# Substitutions in a minibinder against a peptidyl-prolyl cis-trans isomerase

Target sequence: MKAGKDKVIAFHYTLTVNGEQVESSHERDQQLWILLGHGQLIPGLETALEGHEAGETLAVDVSPEEGYGVRQEGQVQRLSKKYVPQANRLKPGDVTVLRMKEGGQRAVTVHKVGMSTIDVDMNHPMAGQTLHFDVSISEVREPTEDELKHGHAHAPDAAAH

Starting binder sequence: QTERETMRKIYTLFRLMGGDEREPENLVIDLLLAKSKEERIRIAKEYIAKGKPSKYEQFYETALRMVEAQ

A model of the two together, with the target as the first chain:
Amino acid sequence: MKAGKDKVIAFHYTLTVNGEQVESSHERDQQLWILLGHGQLIPGLETALEGHEAGETLAVDVSPEEGYGVRQEGQVQRLSKKYVPQANRLKPGDVTVLRMKEGGQRAVTVHKVGMSTIDVDMNHPMAGQTLHFDVSISEVREPTEDELKHGHAHAPDAAAH
Amino acid sequence: QTERETMRKIYTLFRLMGGDEREPENLVIDLLLAKSKEERIRIAKEYIAKGKPSKYEQFYETALRMVEAQ
């Protein structure tokens, strides 16, 4: 059975950026279960999985445009430290909570810490980067009616076994 | 440093799984504001329980495993 739109795929992956591993499903011994064609993955990875079968492995490079996007300079904001809780403990690369002027909260990445200001970055940390995925496909199956109705795959319930 | 690495990984996974949406971002925010590993575990379990069946169930379960491994 070949992966494609409306198929459920189970796979392991390792994500590498600039020659360094960023994240791996192998390290947590947990596959992803994805209903293809429903926006559950970045576009470049969904496209790369199409046409492959269970038992296959593949390596793919995903361009920024099909990945986490190009960097947008307008997504970096300079704030006074008085508006950022515990700003003196933050370092570039940390994820923190920003309280928005219009209400609500957002998770953002610390870009730069100055003397009286802090730059926060609402871009994805990997924006502008080419993403290297090493993928191992373990299963391709038809979706259940519930999966199609809800637009997402259901991972196996470990307690059911 | 281990807590910071864990939160970076959870944030990366959130964004990998189509994470522009407010609902899964709320878990990330609640975990960032939590003051202990035990509180993070409790928060993640609450998201799993209240969200069944949920579009974000895999993300919430994976985040719980990442926090437990701290």
């Amino acid at each position: 059975m070949k992966a494609g739109k409306d198929k459920v795929i189970a796979f392991h992956y390792t994500l590498t950026v600039n020659g360094e591993q960023v994240e791996s499903s192998h390290e947590r011994d947990q596959q992803l279960w994805i209903l293809l064609g429903h926006g559950q993955l970045i576009p470049g990875l969904e496209t790369a999985l199409e046409g492959h079968e269970a038992g296959e492995t593949l390596a793919v490079d995903v361009s920024p445009e099909e990945g986490y996007g190009v960097r947008q300079e307008g997504q970096v904001q300079r704030l006074s430290k008085k508006y950022v809780p515990q700003a003196n403990r933050l370092k570039p690369g940390d994820v923190t909570v920003l309280r928005m002027k219009e209400g609500g909260q957002r998770a953002v990445t610390v870009h730069k810490v100055g003397m009286s200001t802090i730059d926060v970055d609402m871009n994805h940390p990997m924006a502008g980067q080419t993403l290297h995925f090493d993928v191992s496909i373990s299963e391709v199956r038809e979706p259940t009616e519930d999966e199609l109705k809800h637009g997402h795959a259901h991972a196996p319930d470990a307690a059911a076994h | 440093q281990t807590e910071r690495e864990t939160m970076r990984k959870i944030y990366t996974l959130f964004r990998l799984m189509g994470g522009d949406e407010r609902e899964p971002e709320n878990l990330v925010i609640d975990l960032l504001l939590a003051k202990s590993k035990e509180e993070r575990i409790r928060i993640a379990k609450e998201y799993i329980a209240k969200g069944k069946p949920s579009k974000y169930e895999q993300f919430y379960e994976t985040a719980l495993r990442m926090v437990e491994a701290q």

The target was a peptidyl-prolyl cis-trans isomerase, or possibly one domain of it, and the binder was a helical protein of 70 residues. All structures and binding outcomes described here came from a prediction model, and none was measured.

In the starting complex, the binder's first helix ran from target Asp94 to a hydrophobic pocket lined by target Tyr13, Ile42, Tyr68 and Phe133. Its second helix lay on the target strands carrying Val95 to Val97 and Gln105 to Ala107. A binder loop met target His152, and the fourth helix faced target Arg28, Gln30 and Trp33. Each trial was made from, and compared with, the best variant so far, called the working design.

## Trial 1: T62H

T62H, in the fourth helix, gave a better predicted binder than the starting design. The threonine had rested against target Arg28 and Gln30 and hydrogen-bonded to the latter. Histidine kept these contacts, reached target Leu32, and added hydrogen bonds to target Arg28 and the backbone of Gln31. The first helix gained packing too, including binder Leu13 against target Leu32. A ring that can both donate and accept hydrogen bonds probably suited this largely polar patch. T62H was carried forward.

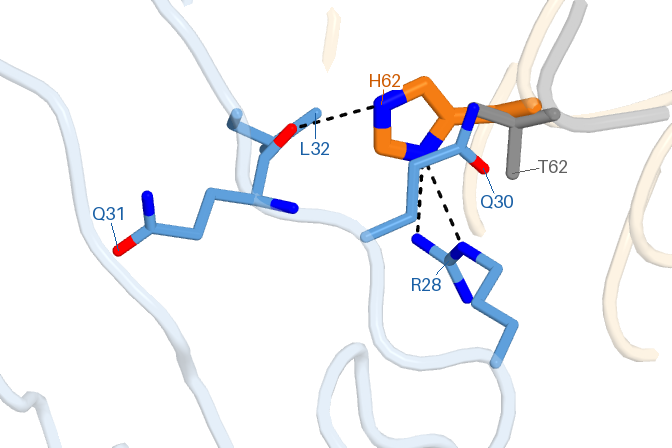
T62H is shown with target Arg28, Gln30, Gln31 and Leu32, with the old side chain gray, the new one orange and the target residues blue. Throughout, dashed lines are the polar contacts of just the one model drawn; the text follows the consensus of the predictions, so the two can differ.

## Trial 2: R22K

R22K, in the second helix, made little difference in silico. The arginine had sat near target Arg106, another positive charge, whereas lysine hydrogen-bonded to the backbone of target Gln105. Exchanging a possible repulsion for a hydrogen bond looks attractive, but long, flexible side chains in water may gain or lose little from either. Arg22 stayed in the binder.

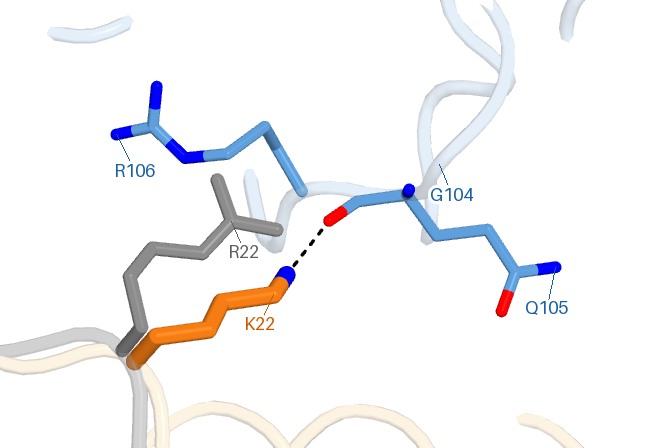
R22K is shown beside target Gly104, Gln105 and Arg106.

## Trial 3: G18F

The G18F variant outperformed the working design in silico and replaced it. Binder Gly18, in the first helix, had only grazed target Gly39 and Gln40, and phenylalanine found no lasting partner on the target. Elsewhere, binder Arg22 began to pack against target Arg106. These contacts do not readily explain the gain. Since glycine is a poor helix former, replacing it may have steadied the helix.

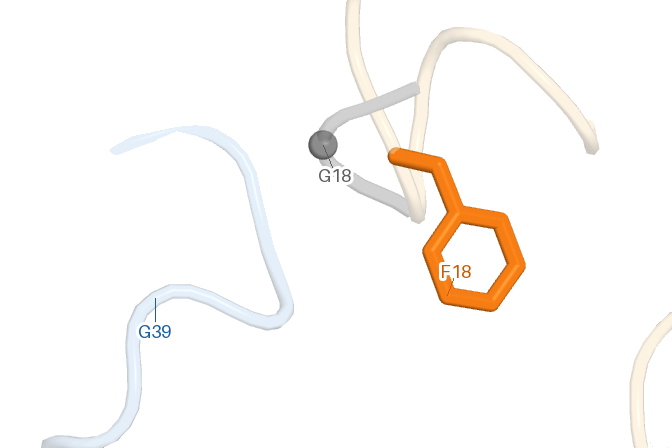
G18F is shown near target Gly39.

## Trial 4: L13M

L13M was computed to be unfavorable and was dropped. Leucine at this first-helix position had packed against target Leu32, while methionine only brushed target Tyr13 and Arg28. Nearby, binder Leu16 lost its packing with target Leu41 and Ile42 and its backbone hydrogen bond to Ile42. The compact, branched leucine apparently seated this part of the helix better than a flexible chain of similar hydrophobicity.

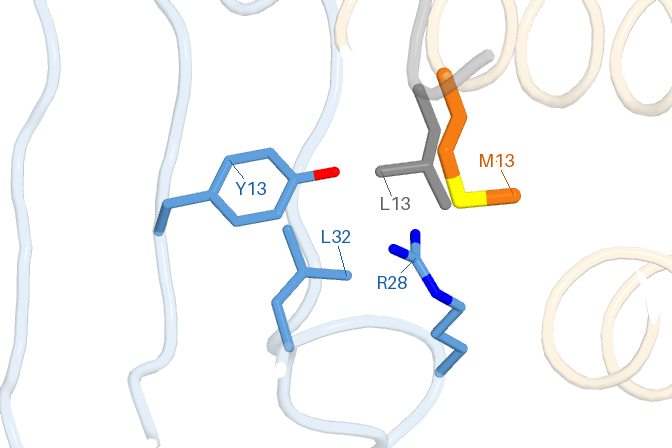
L13M is shown with target Tyr13, Arg28 and Leu32.

## Trial 5: K55L

The loop substitution K55L produced a poorer predicted binder. Lysine had lain against target His152 while its backbone hydrogen-bonded to that residue. Leucine preserved the packing but not the bond. A side chain can influence where its own backbone sits, and leucine may have shifted the loop out of bonding geometry. The lysine was retained.

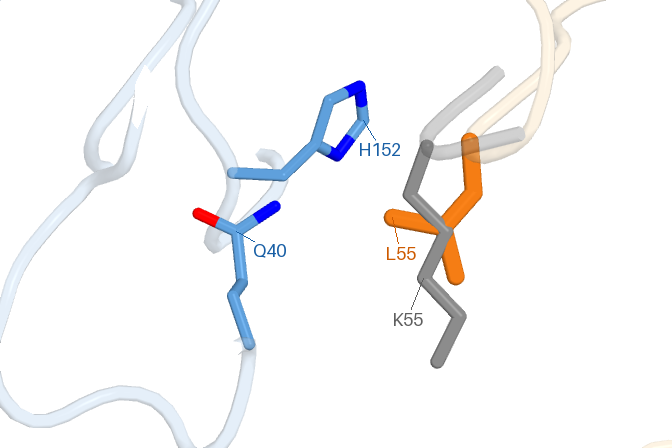
K55L is shown with target Gln40 and His152.

## Trial 6: R4A/R22K

R4A/R22K performed about as well as the working design in silico and was not adopted. Binder Arg4, early in the first helix, had formed a salt bridge with target Asp94 and a hydrogen bond to the backbone of target Arg89, though it also lay near the positive target Lys91. Alanine kept only a faint contact with Asp94. Binder Lys22 again bonded to the backbone of target Gln105. As R22K alone had been neutral, the contacts of binder Arg4 seemed dispensable, perhaps because attraction and repulsion partly cancelled.

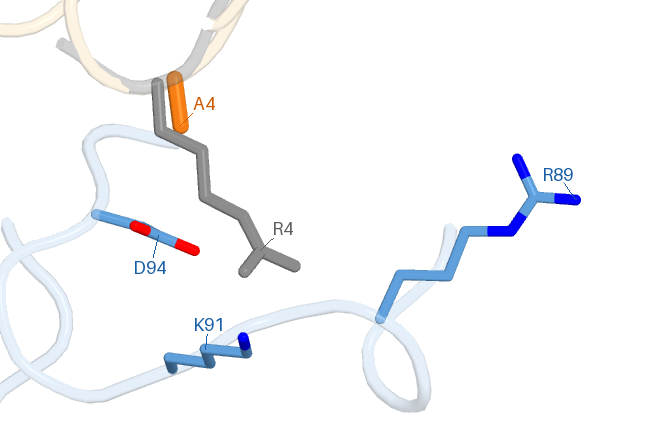
R4A is shown with target Arg89, Lys91 and Asp94.

## Trial 7: R65M

With R65M, in the fourth helix, the binder underperformed in silico. Methionine packed against target Arg28 and Gln30 as arginine had, but it could not reproduce the hydrogen bond to the Arg28 backbone. Binder His62 also lost its hydrogen bond to target Gln30. This suggested that the patch rewarded polar bonding as well as surface coverage, and the arginine stayed.

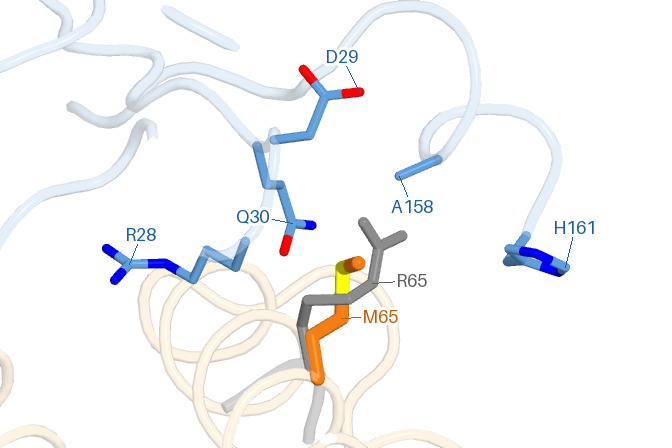
R65M is shown with target Arg28, Asp29, Gln30, Ala158 and His161.

## Trial 8: L16M

L16M was computed to be roughly neutral. Binder Leu16 had occupied the pocket formed by target Tyr13, Leu41, Ile42 and Phe133. Methionine still met Tyr13 and Phe133 and kept the backbone hydrogen bond to Ile42, but traded packing with Leu41 and Ile42 for target Tyr68. The pocket seemed to accept either medium-sized hydrophobic side chain. The working design kept leucine.

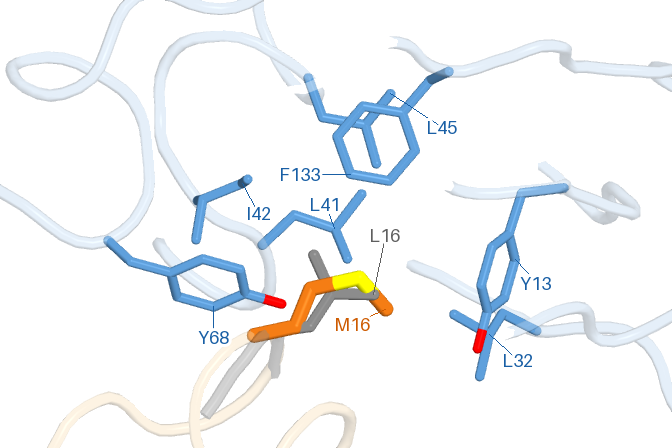
L16M is shown among target Tyr13, Leu41, Ile42, Tyr68 and Phe133.

## Trial 9: K9W

K9W, in the first helix, made a poorer predicted binder and was set aside. Lysine had packed against target Glu23 and formed a salt bridge with target Glu27. Tryptophan still touched Glu23 and added a hydrogen bond to the backbone of target Val22, but the salt bridge was gone. A positive charge probably matched this acidic surface better than a large neutral ring.

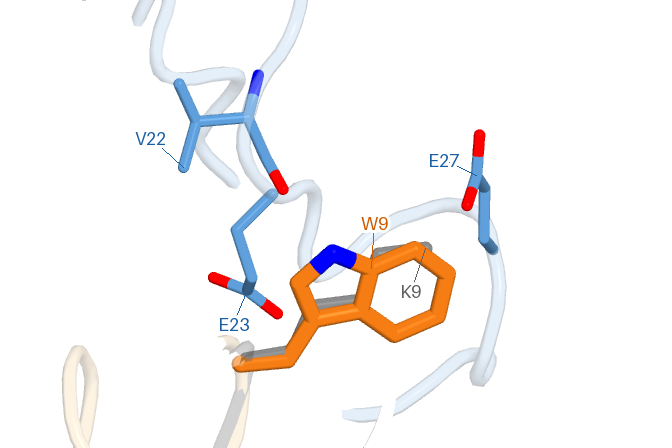
K9W is shown with target Val22, Glu23 and Glu27.

## Trial 10: R4H/R8K

Predicted binding was about the same with R4H/R8K, and neither substitution was kept. Binder His4 gave up the arginine's salt bridge and hydrogen bond and scarcely reached target Asp94. One helical turn along, binder Lys8 packed against target Gly93, where the arginine had made only glancing contact. Binder Leu16 also lost its backbone hydrogen bond to target Ile42, so losing that bond did not always come with a penalty.

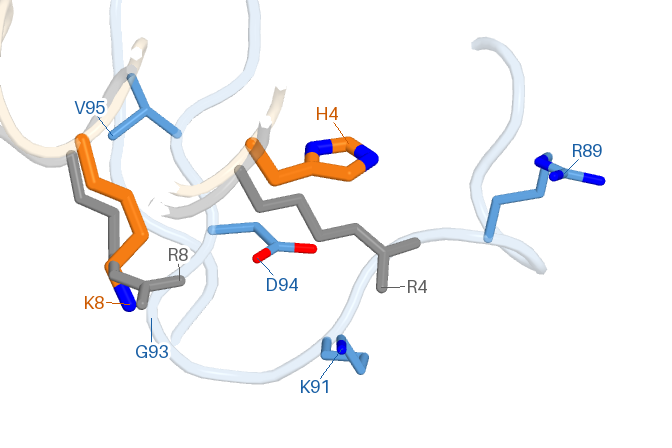
R4H/R8K is shown with target Arg89, Lys91, Gly93, Asp94 and Val95.

## Trial 11: M66G

The M66G variant underperformed in silico. Methionine in the fourth helix had lain against target Arg28, whose long side chain offers a packing surface as well as a charge. Glycine left almost none of that contact. The cost may have come from lost packing, a more flexible helix, or both. Methionine remained.

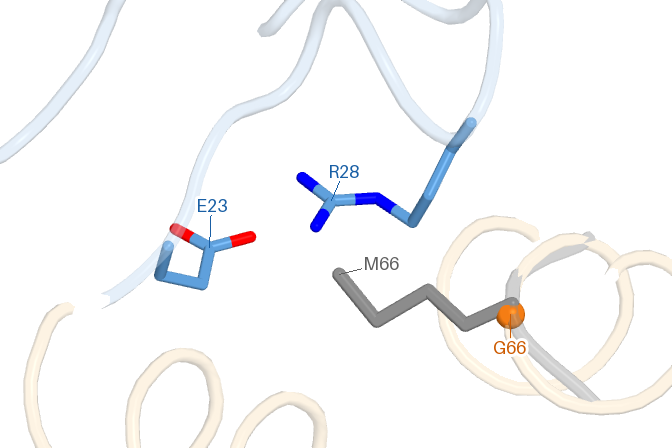
M66G is shown with target Glu23 and Arg28.

## Trial 12: L32F

L32F, in the second helix, was computed to be unfavorable and was discarded. Phenylalanine met the same target residues as leucine: Val95, Thr96 and Val97. However, neighboring binder Leu33 came away from target Val97, and binder Leu16 lost its backbone hydrogen bond to target Ile42. The larger ring found no new partners and may have propped the helix away from the strand.

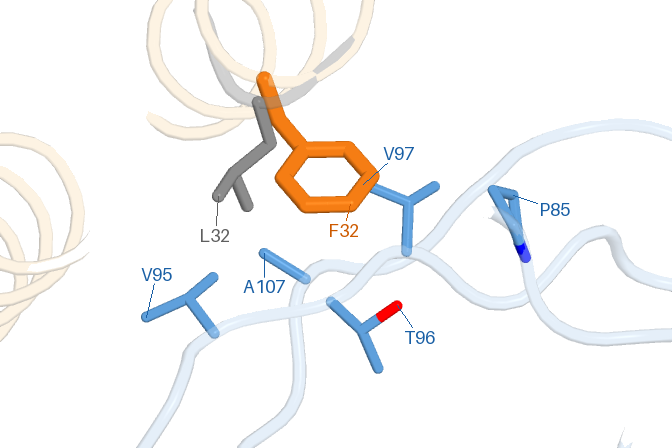
L32F is shown with target Pro85, Val95, Thr96, Val97 and Ala107.

## Trial 13: L33Y/A69L

L33Y/A69L yielded a better predicted binder and became the working design. Binder Leu33 had packed against target Pro85 and Val97. Tyrosine kept the Val97 contact, leaned on target Gln105, and hydrogen-bonded to target Arg99 and Gln105. In the fourth helix, binder Ala69 had made no consistent contact, whereas leucine reached target Arg28.

There were losses too, as binder His62 gave up its packing with target Arg28 and its bond to target Gln30. Both new side chains offered plausible gains, and this trial alone could not separate them.

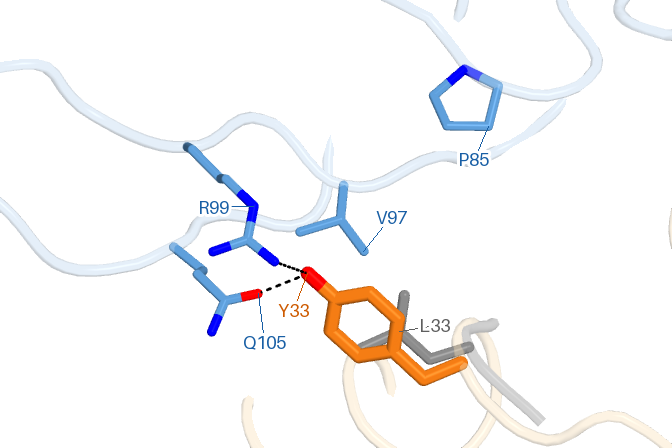
L33Y is shown with target Pro85, Val97, Arg99 and Gln105.

## Trial 14: T12Y/Q58L

T12Y/Q58L underperformed the working design in silico and was not carried forward. Binder Thr12 had only skimmed the target, while tyrosine packed against target Val22, Pro125 and Met126. At binder position 58, leucine still met target Trp33 and Ala155 but lost the glutamine's contact with target Leu32 and its hydrogen bond to the Trp33 backbone. Binder Leu13 and Leu16 also lost packing with target Leu32 and Ile42, respectively. The missing hydrogen bond, displacement of the first helix by tyrosine, or both could have been responsible.

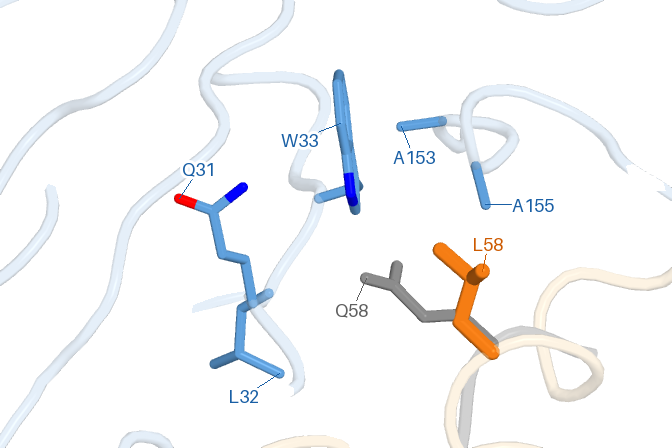
Q58L is shown with target Gln31, Leu32, Trp33, Ala153 and Ala155.

## Trial 15: R8V

R8V left predicted binding essentially unchanged. In this working design, binder Arg8 packed against target Gly93 and Asp94 and formed a salt bridge with Asp94. Valine made only light contact there. As at binder position 4, removing a salt bridge to Asp94 had no clear cost, possibly because binder Arg4 still supplied one. The arginine was kept.

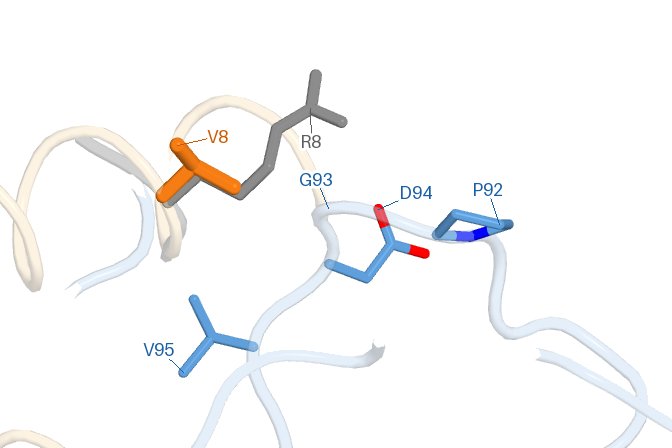
R8V is shown with target Pro92, Gly93, Asp94 and Val95.

## Trial 16: R22K/Y33L

R22K/Y33L was computed to be about neutral, so the working design stood. Binder Lys22 once more bonded to the backbone of target Gln105. Restoring leucine at binder position 33 preserved packing with target Val97 but removed the hydrogen bonds to target Arg99 and Gln105. Given the earlier neutrality of R22K, tyrosine appeared to add little. That pointed to A69L as the likelier source of the gain in trial 13, although it was never tested alone.

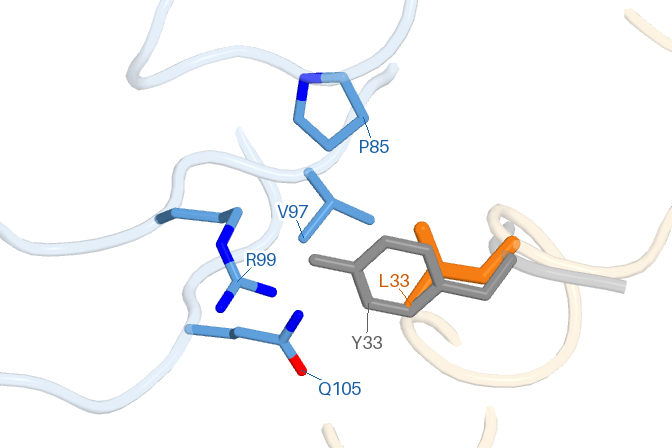
Y33L is shown with target Pro85, Val97, Arg99 and Gln105.

## Trial 17: L32G

The L32G variant roughly matched the working design in silico and was not adopted. Leucine's packing across target Val95, Thr96 and Val97 shrank to a marginal touch on Val97. Elsewhere, binder Leu16 gained contact with target Leu41, binder His62 with target Arg28, and binder Ser54 hydrogen-bonded to target His152, which may have compensated. Taken with L32F, this suggested that the position tolerated losing bulk more easily than gaining it.

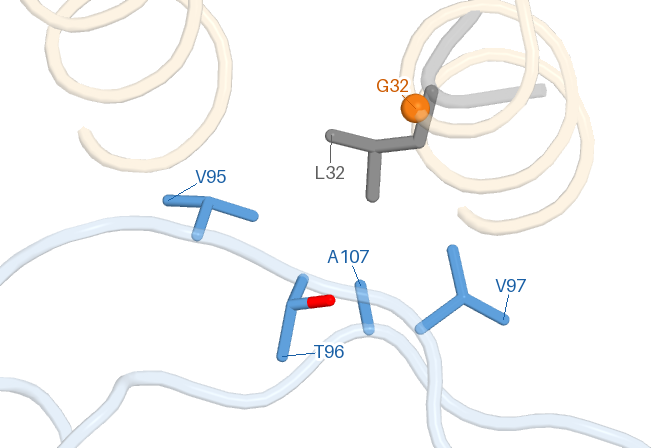
L32G is shown with target Val95, Thr96, Val97 and Ala107.

## Trial 18: Y11V/L16Y

Y11V/L16Y, both in the first helix, gave a poorer predicted binder and was rejected. Binder Tyr11 had spanned target Val95, Ala107, Thr109 and Pro125 and hydrogen-bonded to the Ala107 backbone. Valine reached only Val95. In the pocket, binder Tyr16 still met target Tyr13, Tyr68 and Phe133, added target Leu15, and exchanged packing with target Ile42 for a backbone hydrogen bond. The loss of binder Tyr11 was a plausible cause, but a poor fit of the larger, more polar Tyr16 could not be excluded.

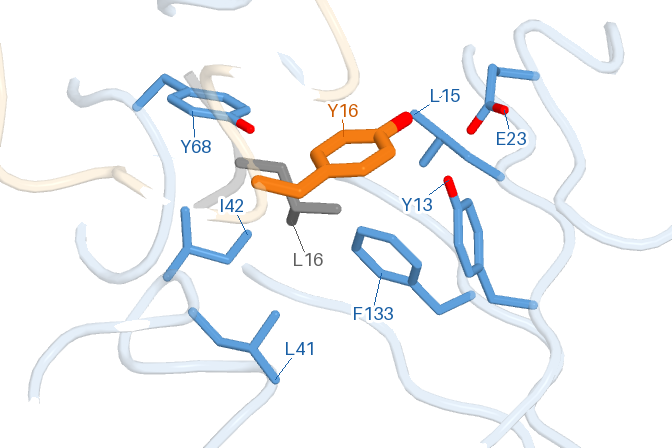
L16Y is shown among target Tyr13, Leu15, Ile42, Tyr68 and Phe133.

## The resulting design

The best design overall came from trial 13 and carried G18F/L33Y/T62H/A69L. It was a far better predicted binder than the start, and its interface was modelled with confidence.

Final binder sequence: QTERETMRKIYTLFRLMFGDEREPENLVIDLLYAKSKEERIRIAKEYIAKGKPSKYEQFYEHALRMVELQ

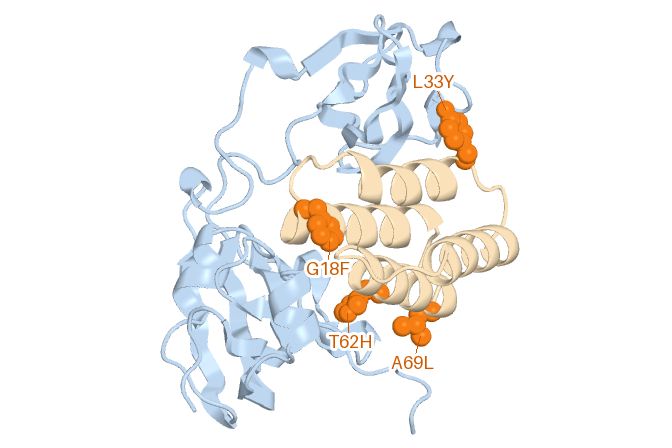
The whole final complex is shown with the target pale blue, the binder pale orange and the side chains that differ from the start as orange spheres.

## What this target wants from a binder

Along target Arg28 to Trp33, the predictions favored a fourth helix that combined hydrogen bonding with packing. Binder His62 and Arg65 bonded to the target backbone, while binder Met66 and probably Leu69 contributed nonpolar surface against target Arg28. Binder Gln58 also bonded to the backbone, though it was changed only in a pair.

In the binder's first helix, they favored a positive Lys9 facing target Glu27, a branched Leu13 against target Leu32, and leucine or methionine at position 16 in the hydrophobic pocket. Binder Tyr11 was probably worth keeping, again on paired evidence, and phenylalanine was preferred to glycine at position 18 despite lacking a stable contact. In the loop, lysine was preferred to leucine at position 55, beside target His152.

Binder positions 4, 8, 22 and 33 tolerated the alternatives tried, even when salt bridges or hydrogen bonds disappeared. The predictions argued against extra bulk at binder position 32, methionine at 13, glycine at 66, and the hydrophobic replacements tried for Lys9, Lys55 and Arg65.